Researcher: A tryptophan lies in a strand of this site, with an arginine and a methionine next in line. The target is a WYL domain-containing protein from Gemmatimonadaceae, possibly just one domain of it.

The target reads: MNIAICDAIRARRLLRFSYGGYERIVEPHYYGVNTAGHEAVSGWLVGGWSASEPEPGWRMFLVDAMSDVAATADSFEGPREGYNANDPHFVRVYCQLET

The starting minibinder reads: KKKFKVNFKKFGGLSKKQQKIFQDFFDKYSDYFKSDEDAEELVEFILTYLGTFDPKTYVNQLVDAVFGFMLVAFGKAPPFKEIKKLLKKIIKEQ

In silico complex, binder last:
């Protein structure tokens, strides 16, 4: 469990990390173990890029593929439309947005 | 050029078209996988997600998860658009 991810979720701060060589800036909504057994963050991508799709929106990132993970000083109001507090793609929750 | 012999019968519910789509991907990216077991692991990962997501609605979530999985498990991953193409083809044949 990465405490910085939980701290960002609880404080409603944007999370920054590197993922496959690209910087990602995300509103972290849900952190836990997914149905494939991988530690993952579900959140809203607000900045940074995949190579093919710069558009904001819902994403799932595997924690083991992240580097340089840090909460930023920026906050978000969350949750975004489409947030599921009982996300069926997770079998275990560590932290999620309180509503 | 290495050719993988993935046992698709173990995964159940895959159509012949889906099996060919996976096999074509493994043939194209054969140097990303060390063994048949690596290729089967990717199939298992993808199918677990397709069984629990509405994949047409959540394809972008799956693309980023698959990309991350390949980086961690295999040390490299193809471009996002190639992973998205694979997933869209598999989803279309469900």
């Amino acid at each position: 469990m990465n405490i910085a991810i939980c701290d960002a979720i609880r404080a409603r701060r944007l999370l920054r990390f590197s993922y496959g060589g690209y910087e990602r800036i995300v509103e972290p909504h849900y952190y836990g173990v997914n149905t494939a057994g991988h530690e993952a963050v579900s959140g809203w991508l607000v900045g940074g890029w995949s190579a093919s799709e710069p558009e904001p929106g819902w994403r799932m990132f595997l924690v083991d593929a992240m580097s340089d993970v840090a909460a930023t000083a920026d906050s978000f109001e969350g949750p975004r439309e489409g947030y599921n507090a009982n996300d069926p793609h997770f079998v275990r929750v560590y932290c999620q947005l309180e509503t | 050029k290495k050719k993988f012999k993935v046992n698709f019968k173990k995964f159940g519910g895959l159509s012949k078209k889906q099996q060919k789509i996976f096999q074509d991907f493994f043939d194209k990216y054969s140097d990303y996988f060390k063994s048949d077991e690596d290729a089967e692991e990717l199939v298992e990962f993808i199918l677990t997600y397709l069984g629990t997501f509405d994949p047409k609605t959540y394809v972008n979530q799956l693309v980023d998860a698959v990309f991350g999985f390949m980086l961690v498990a295999f040390g490299k991953a193809p471009p996002f658009k190639e992973i998205k193409k694979l997933l869209k083809k598999i989803i279309k044949e469900q």

How do they meet?

Modeller: Every structure and outcome here is a prediction, with nothing measured experimentally. The binder's third helix crosses those residues, Trp58, Arg59 and Met60, while its second helix covers the target's Asn34 to His38.

Researcher: What do F69L and V72I do, in the third helix?

Modeller: They are computed to be favorable, and this candidate becomes the incumbent. Binder Ile72 keeps valine's contacts with target Asp64 and Ala65 and also reaches Leu62. Binder Leu69 only grazes target His38, where phenylalanine rested, and binder Leu71 gains target Gly20 and Ala65. A snugger nonpolar fit may explain the gain.

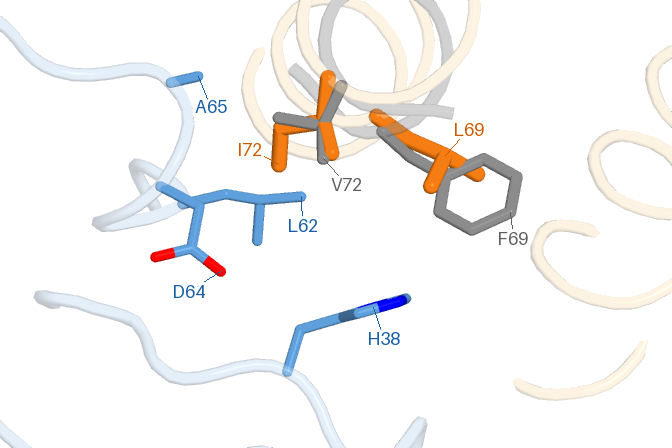
V72I and F69L near target His38, Leu62, Asp64 and Ala65, with old side chains gray, new ones orange and target residues blue. Here and below, any dashes link polar atoms that lie close in one sampled model; the description keeps to bonds found in a majority of the models.

Researcher: And Y49F in the second helix, with F80E in the fourth?

Modeller: The pair is predicted to improve binding and is carried forward. Without its hydroxyl, binder residue 49 touches target Asn34 and Ala36 as well as Met60. Binder Phe80 lay against target Arg24 and Pro54; glutamate instead forms a salt bridge with Arg24 and hydrogen bonds with Ser50 and Ser52, suiting that polar patch. Either mutation could be responsible.

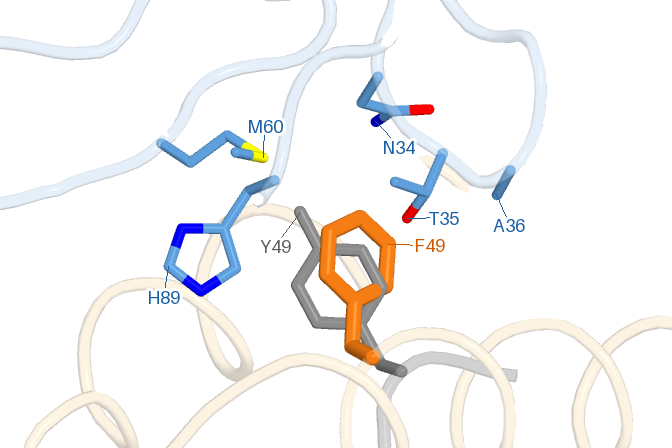
Y49F with target Asn34, Ala36 and Met60.

Researcher: What about F45L and T52V, both in the second helix?

Modeller: That candidate ranks worse than the incumbent. Binder Phe45 spans target Ala36, His38 and Leu62, whereas leucine reaches only Ala36. Binder residue 52 shifts from target Thr35 to Pro88 and His89. Losing the broad ring is a plausible cost.

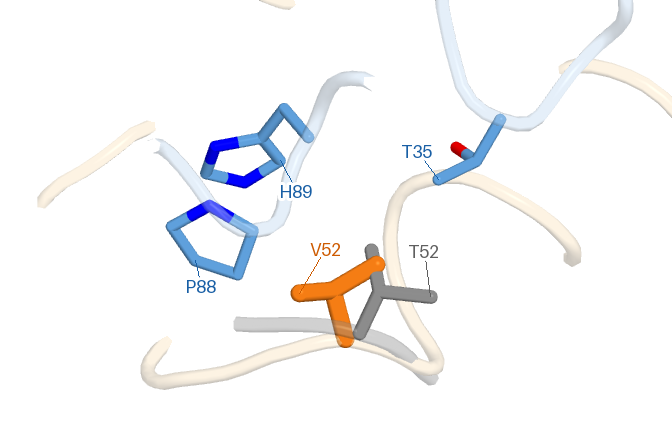
T52V with target Thr35, Pro88 and His89.

Researcher: Suppose we take Q61K with E80K?

Modeller: The predicted effect is strongly negative, with no reliable placement of the binder. In the incumbent, binder Gln61 rests against target Trp58 and Arg59, and Glu80 pairs with target Arg24. Each lysine would bring positive charge toward an arginine, so repulsion seems likely.

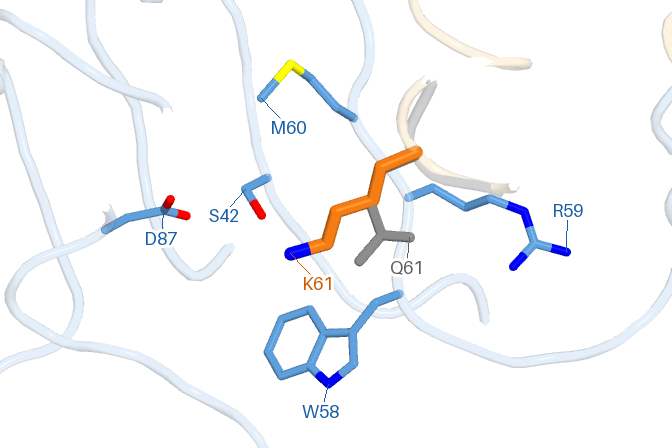
Q61K laid onto the earlier pose, near target Trp58 and Arg59.

Researcher: How do N60D and K81H fare?

Modeller: They are predicted to be harmless but no help, so the incumbent stays. Binder Asp60 touches target Arg59 as asparagine did, without forming a salt bridge. In the fourth helix, His81 loses lysine's backbone hydrogen bond to target Ser52, which appears dispensable.

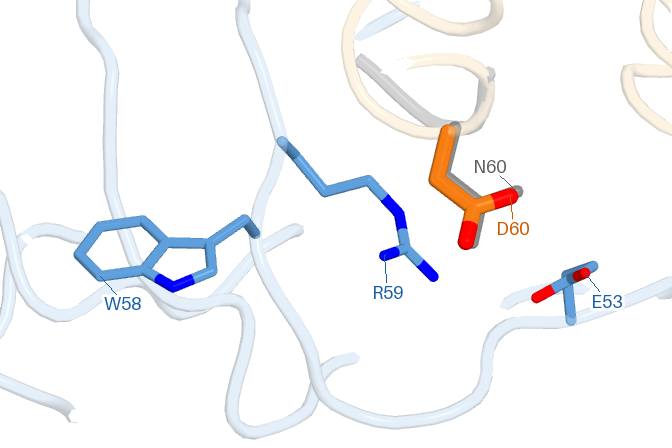
N60D beside target Trp58 and Arg59.

Researcher: And F45H with L69I?

Modeller: These are computed to be unfavorable. Binder His45 keeps target His38 but loses Ala36 and Leu62, although Ile69 sits more closely against His38 and Leu62. A smaller, more polar ring probably covers this patch less well.

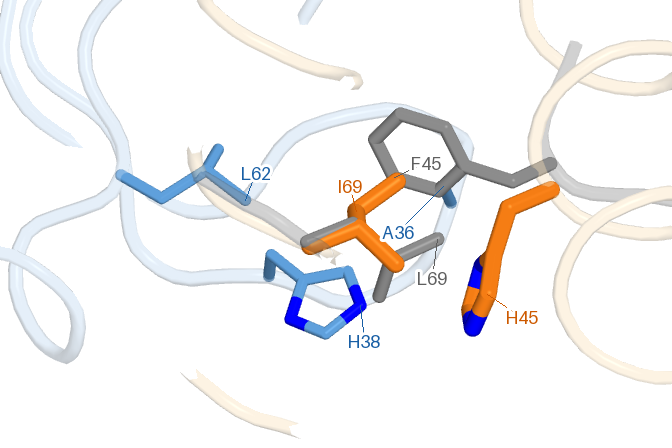
F45H and L69I with target Ala36, His38 and Leu62.

Researcher: What comes of Q61M and E80L?

Modeller: The candidate ranks about level with the incumbent, which stays. Binder Met61 adds target Met60 to glutamine's contacts, while Leu80 gives up the salt bridge and hydrogen bonds. Either the changes offset each other, or those polar contacts matter little.

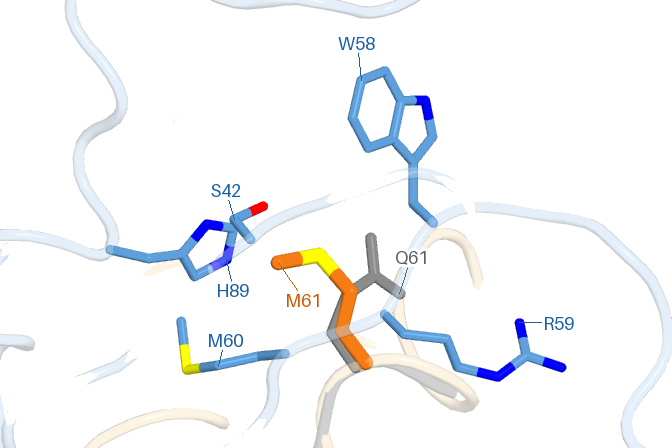
Q61M with target Trp58, Arg59 and Met60.

Researcher: What about G68A in the third helix, with P79L in a loop?

Modeller: They are predicted to impair binding severely, and no dependable complex emerges. Binder Gly68 lies just off target Tyr19, Leu62 and Ala65, where even a methyl group may not fit. Replacing Pro79, near target Ala51 and Ser52, could also disturb the binder's loop.

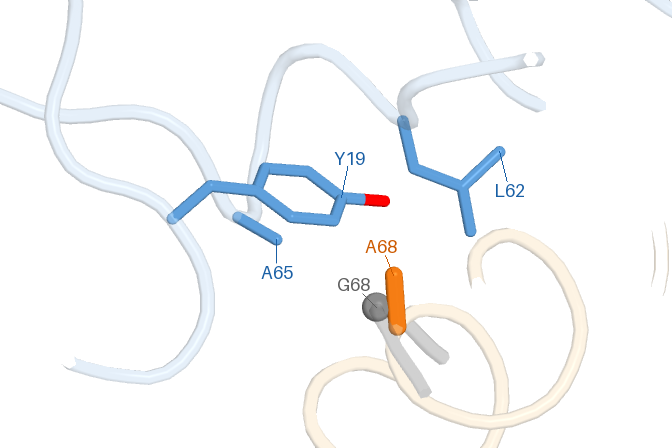
G68A with target Tyr19, Leu62 and Ala65.

Researcher: And the binder's A65S and L71I, in the third helix?

Modeller: The predicted effect is negative. Binder Ser65 keeps alanine's backbone-to-backbone hydrogen bond with target Met60 and adds another bond to that backbone, but loses the nonpolar contact. Ile71 touches the same residues as leucine. Perhaps the hydroxyl's bond does not repay the cost of shedding water.

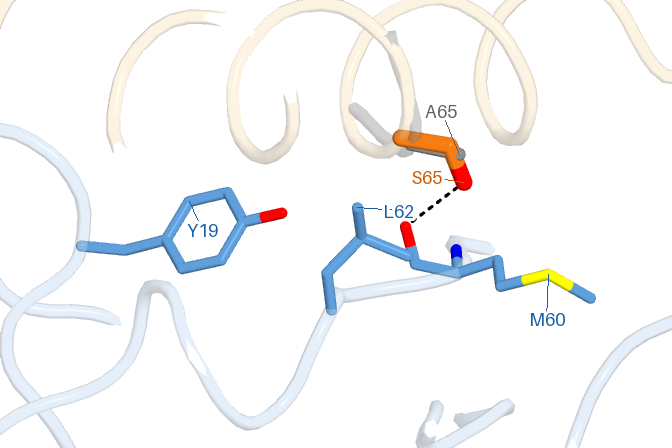
A65S with target Tyr19, Met60 and Leu62.

Researcher: How about F26V in the first helix and F67M in the third?

Modeller: This candidate ranks better and takes over as the incumbent. Binder residue 26 has no lasting target contact in either form. Met67 keeps target Tyr19, while both it and binder Leu71 lose target Gly20. These contacts do not explain the gain.

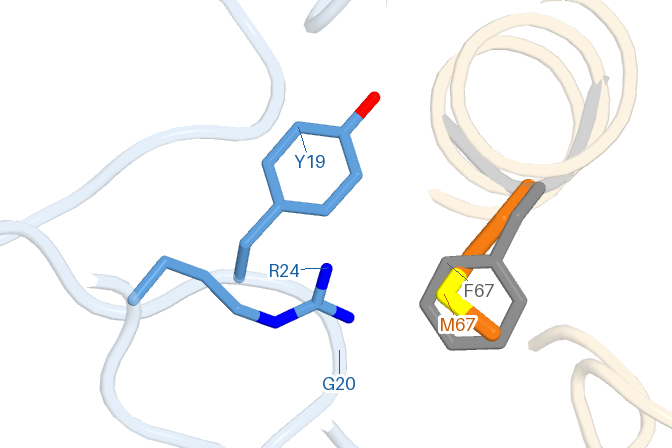
F67M with target Tyr19, Gly20 and Arg24.

Researcher: What happens with F45Y and T52R?

Modeller: Together they are predicted to be very harmful. Binder Tyr45 keeps target Ala36 and His38 but loses Leu62. Arg52 touches target Thr35, giving up the backbone hydrogen bond that the incumbent's Thr52 makes with target His89. Binder Ala65 also loses its nonpolar contact with Met60, so the added bulk may shift the helices.

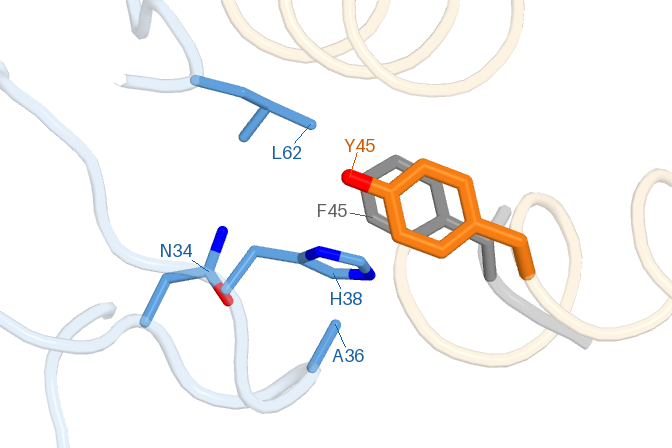
F45Y with target Ala36, His38 and Leu62.

Researcher: And M67N with G68W?

Modeller: That ranks far worse, leaving the binder's position uncertain. Binder Met67 rests on target Tyr19, and Gly68 is now close enough for a backbone hydrogen bond to it. Tryptophan probably cannot fit there, and asparagine offers the tyrosine less nonpolar surface.

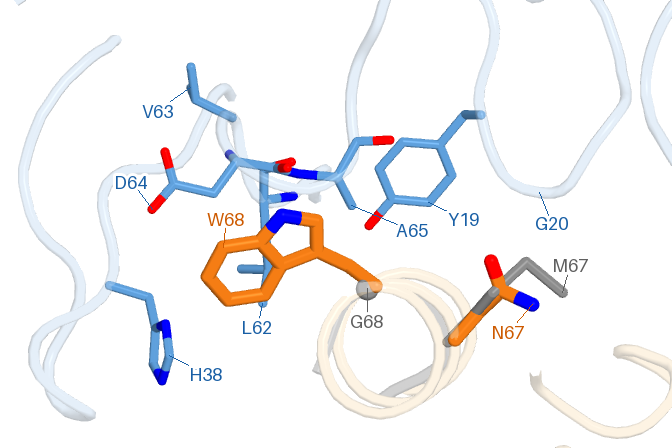
G68W and M67N laid onto the earlier pose, near target Tyr19, Gly20 and Leu62.

Researcher: What do A65Y and M67L do to the binder?

Modeller: They are computed to be highly unfavorable. Binder Tyr65 keeps the Met60 backbone bond and adds hydrogen bonds to target Asn34 and His38, while Leu67 still touches Tyr19. However, binder Phe45, Thr48 and Phe49 lose target Leu62, Ala36 and Asn34, respectively. The ring seems to wedge the second helix away.

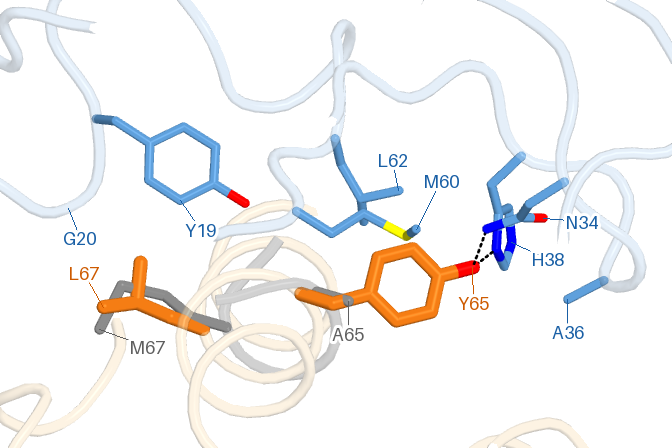
A65Y and M67L with target Tyr19, Asn34, His38 and Met60.

Researcher: And D64V with A65K?

Modeller: The predicted effect is strongly negative, and no trustworthy arrangement is found. Binder Asp64 forms salt bridges with target Arg24 and Arg59. Valine removes that negative charge and lysine puts a long, positive side chain next door, probably spoiling both charge and fit.

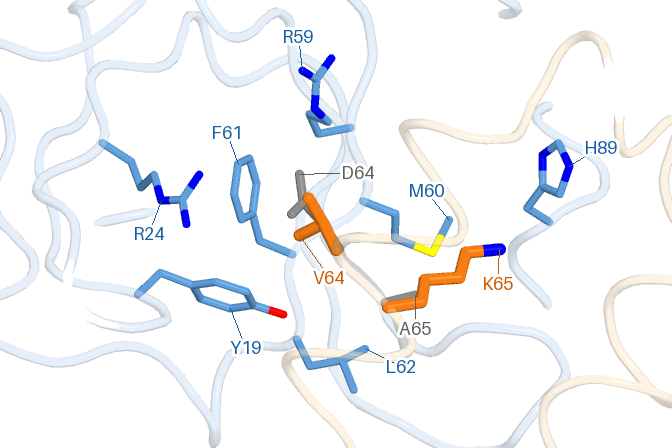
D64V and A65K with target Arg24, Arg59 and Met60.

Researcher: What about T48I in the second helix, with L71V?

Modeller: They are predicted to impair binding. Binder Ile48 still touches target Thr35 and Ala36, and Val71 still touches target Ala65. Binder Thr52 loses its bond to His89, but otherwise the contacts offer little explanation.

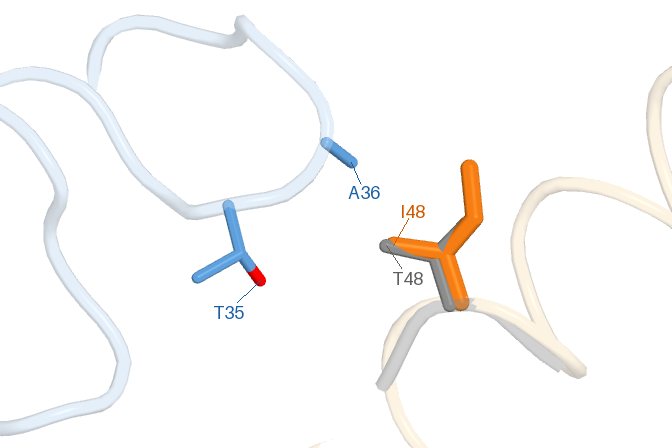
T48I with target Thr35 and Ala36.

Researcher: How does T52L do with D64I?

Modeller: It ranks worse. Binder Ile64 keeps the backbone hydrogen bond to target Tyr19 and lies against Arg59 and Phe61, but cannot form salt bridges. Leu52 touches target Thr35 and His89 without threonine's hydrogen bond, and the second helix loses contacts with Ala36 and Leu62. Nonpolar contact appears a poor substitute for these polar pairings.

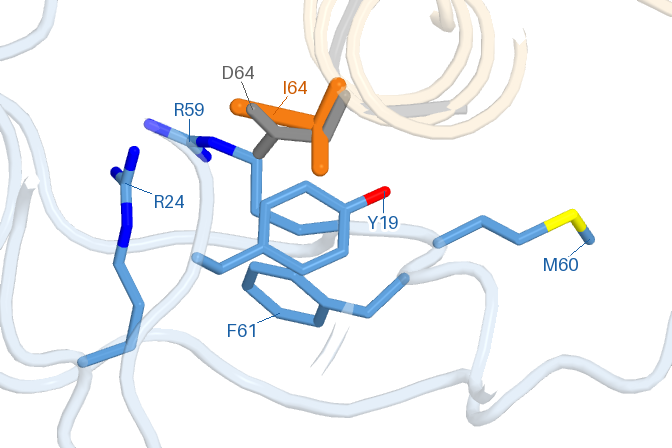
D64I with target Tyr19, Arg24, Arg59 and Phe61.

Researcher: And A65K with K84R, in the fourth helix?

Modeller: The pair is predicted to be very harmful. Binder Lys65 touches target Met60 but loses the backbone bond, and binder Phe45 loses target His38 and Leu62. Arg84 comes near the like-charged target Arg59, where lysine had no lasting contact. Crowding and repulsion may both contribute.

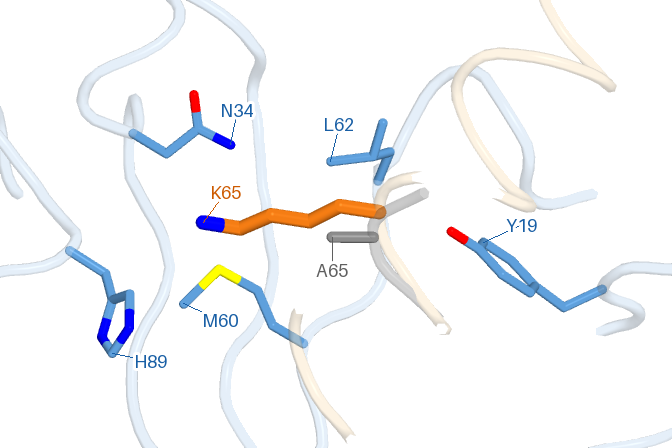
A65K with target Asn34, Met60 and Leu62.

Researcher: What of F45I with G68F?

Modeller: The candidate ranks far worse, with no convincing docked structure. Isoleucine removes the binder's ring from target Ala36, His38 and Leu62, while phenylalanine puts bulk where glycine approaches target Tyr19. Either could unseat the binder.

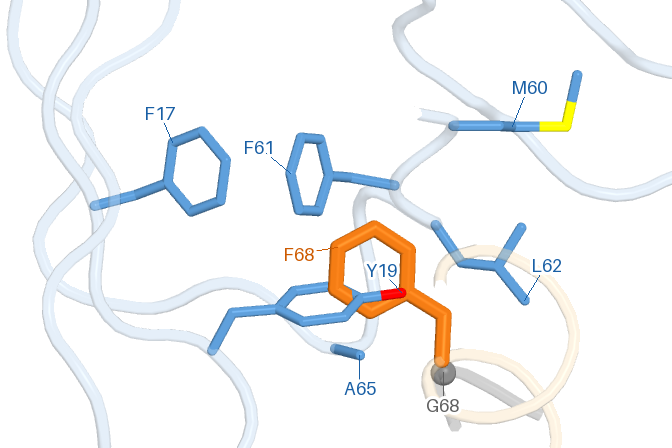
G68F laid onto the earlier pose, near target Tyr19, Leu62 and Ala65.

Researcher: Which design is best overall?

Modeller: The one carrying F26V, Y49F, F67M, F69L, V72I and F80E. It ranks far better than the start, and its interface is predicted with confidence.

Its sequence is: KKKFKVNFKKFGGLSKKQQKIFQDFVDKYSDYFKSDEDAEELVEFILTFLGTFDPKTYVNQLVDAVMGLMLIAFGKAPPEKEIKKLLKKIIKEQ

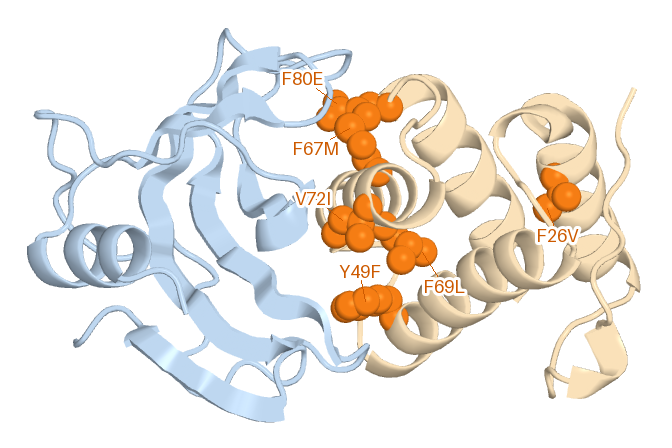
The final complex, target pale blue and binder pale orange, with side chains that differ from the start as orange spheres.

Researcher: So what does this target want from a binder?

Modeller: Mutations came in pairs, so each preference is an inference. The predictions favor a third helix lying close to the target's strands, with binder Asp64 pairing with the arginines, a small Ala65 bonded to the backbone of Met60, and Gly68 beside Tyr19. Around that core they favor nonpolar side chains: Met67 on target Tyr19, Ile72 reaching Leu62, and the rings of Phe45 and Phe49 over Ala36, His38, Leu62 and Met60. Candidates replacing binder Thr48 or Thr52 rank worse. Glu80 suits target Arg24, though leucine there is tolerated alongside Met61.

They disfavor enlarging binder positions 65 or 68, replacing Phe45, removing the charge at 64, and bringing positive side chains toward the target's Arg24 and Arg59.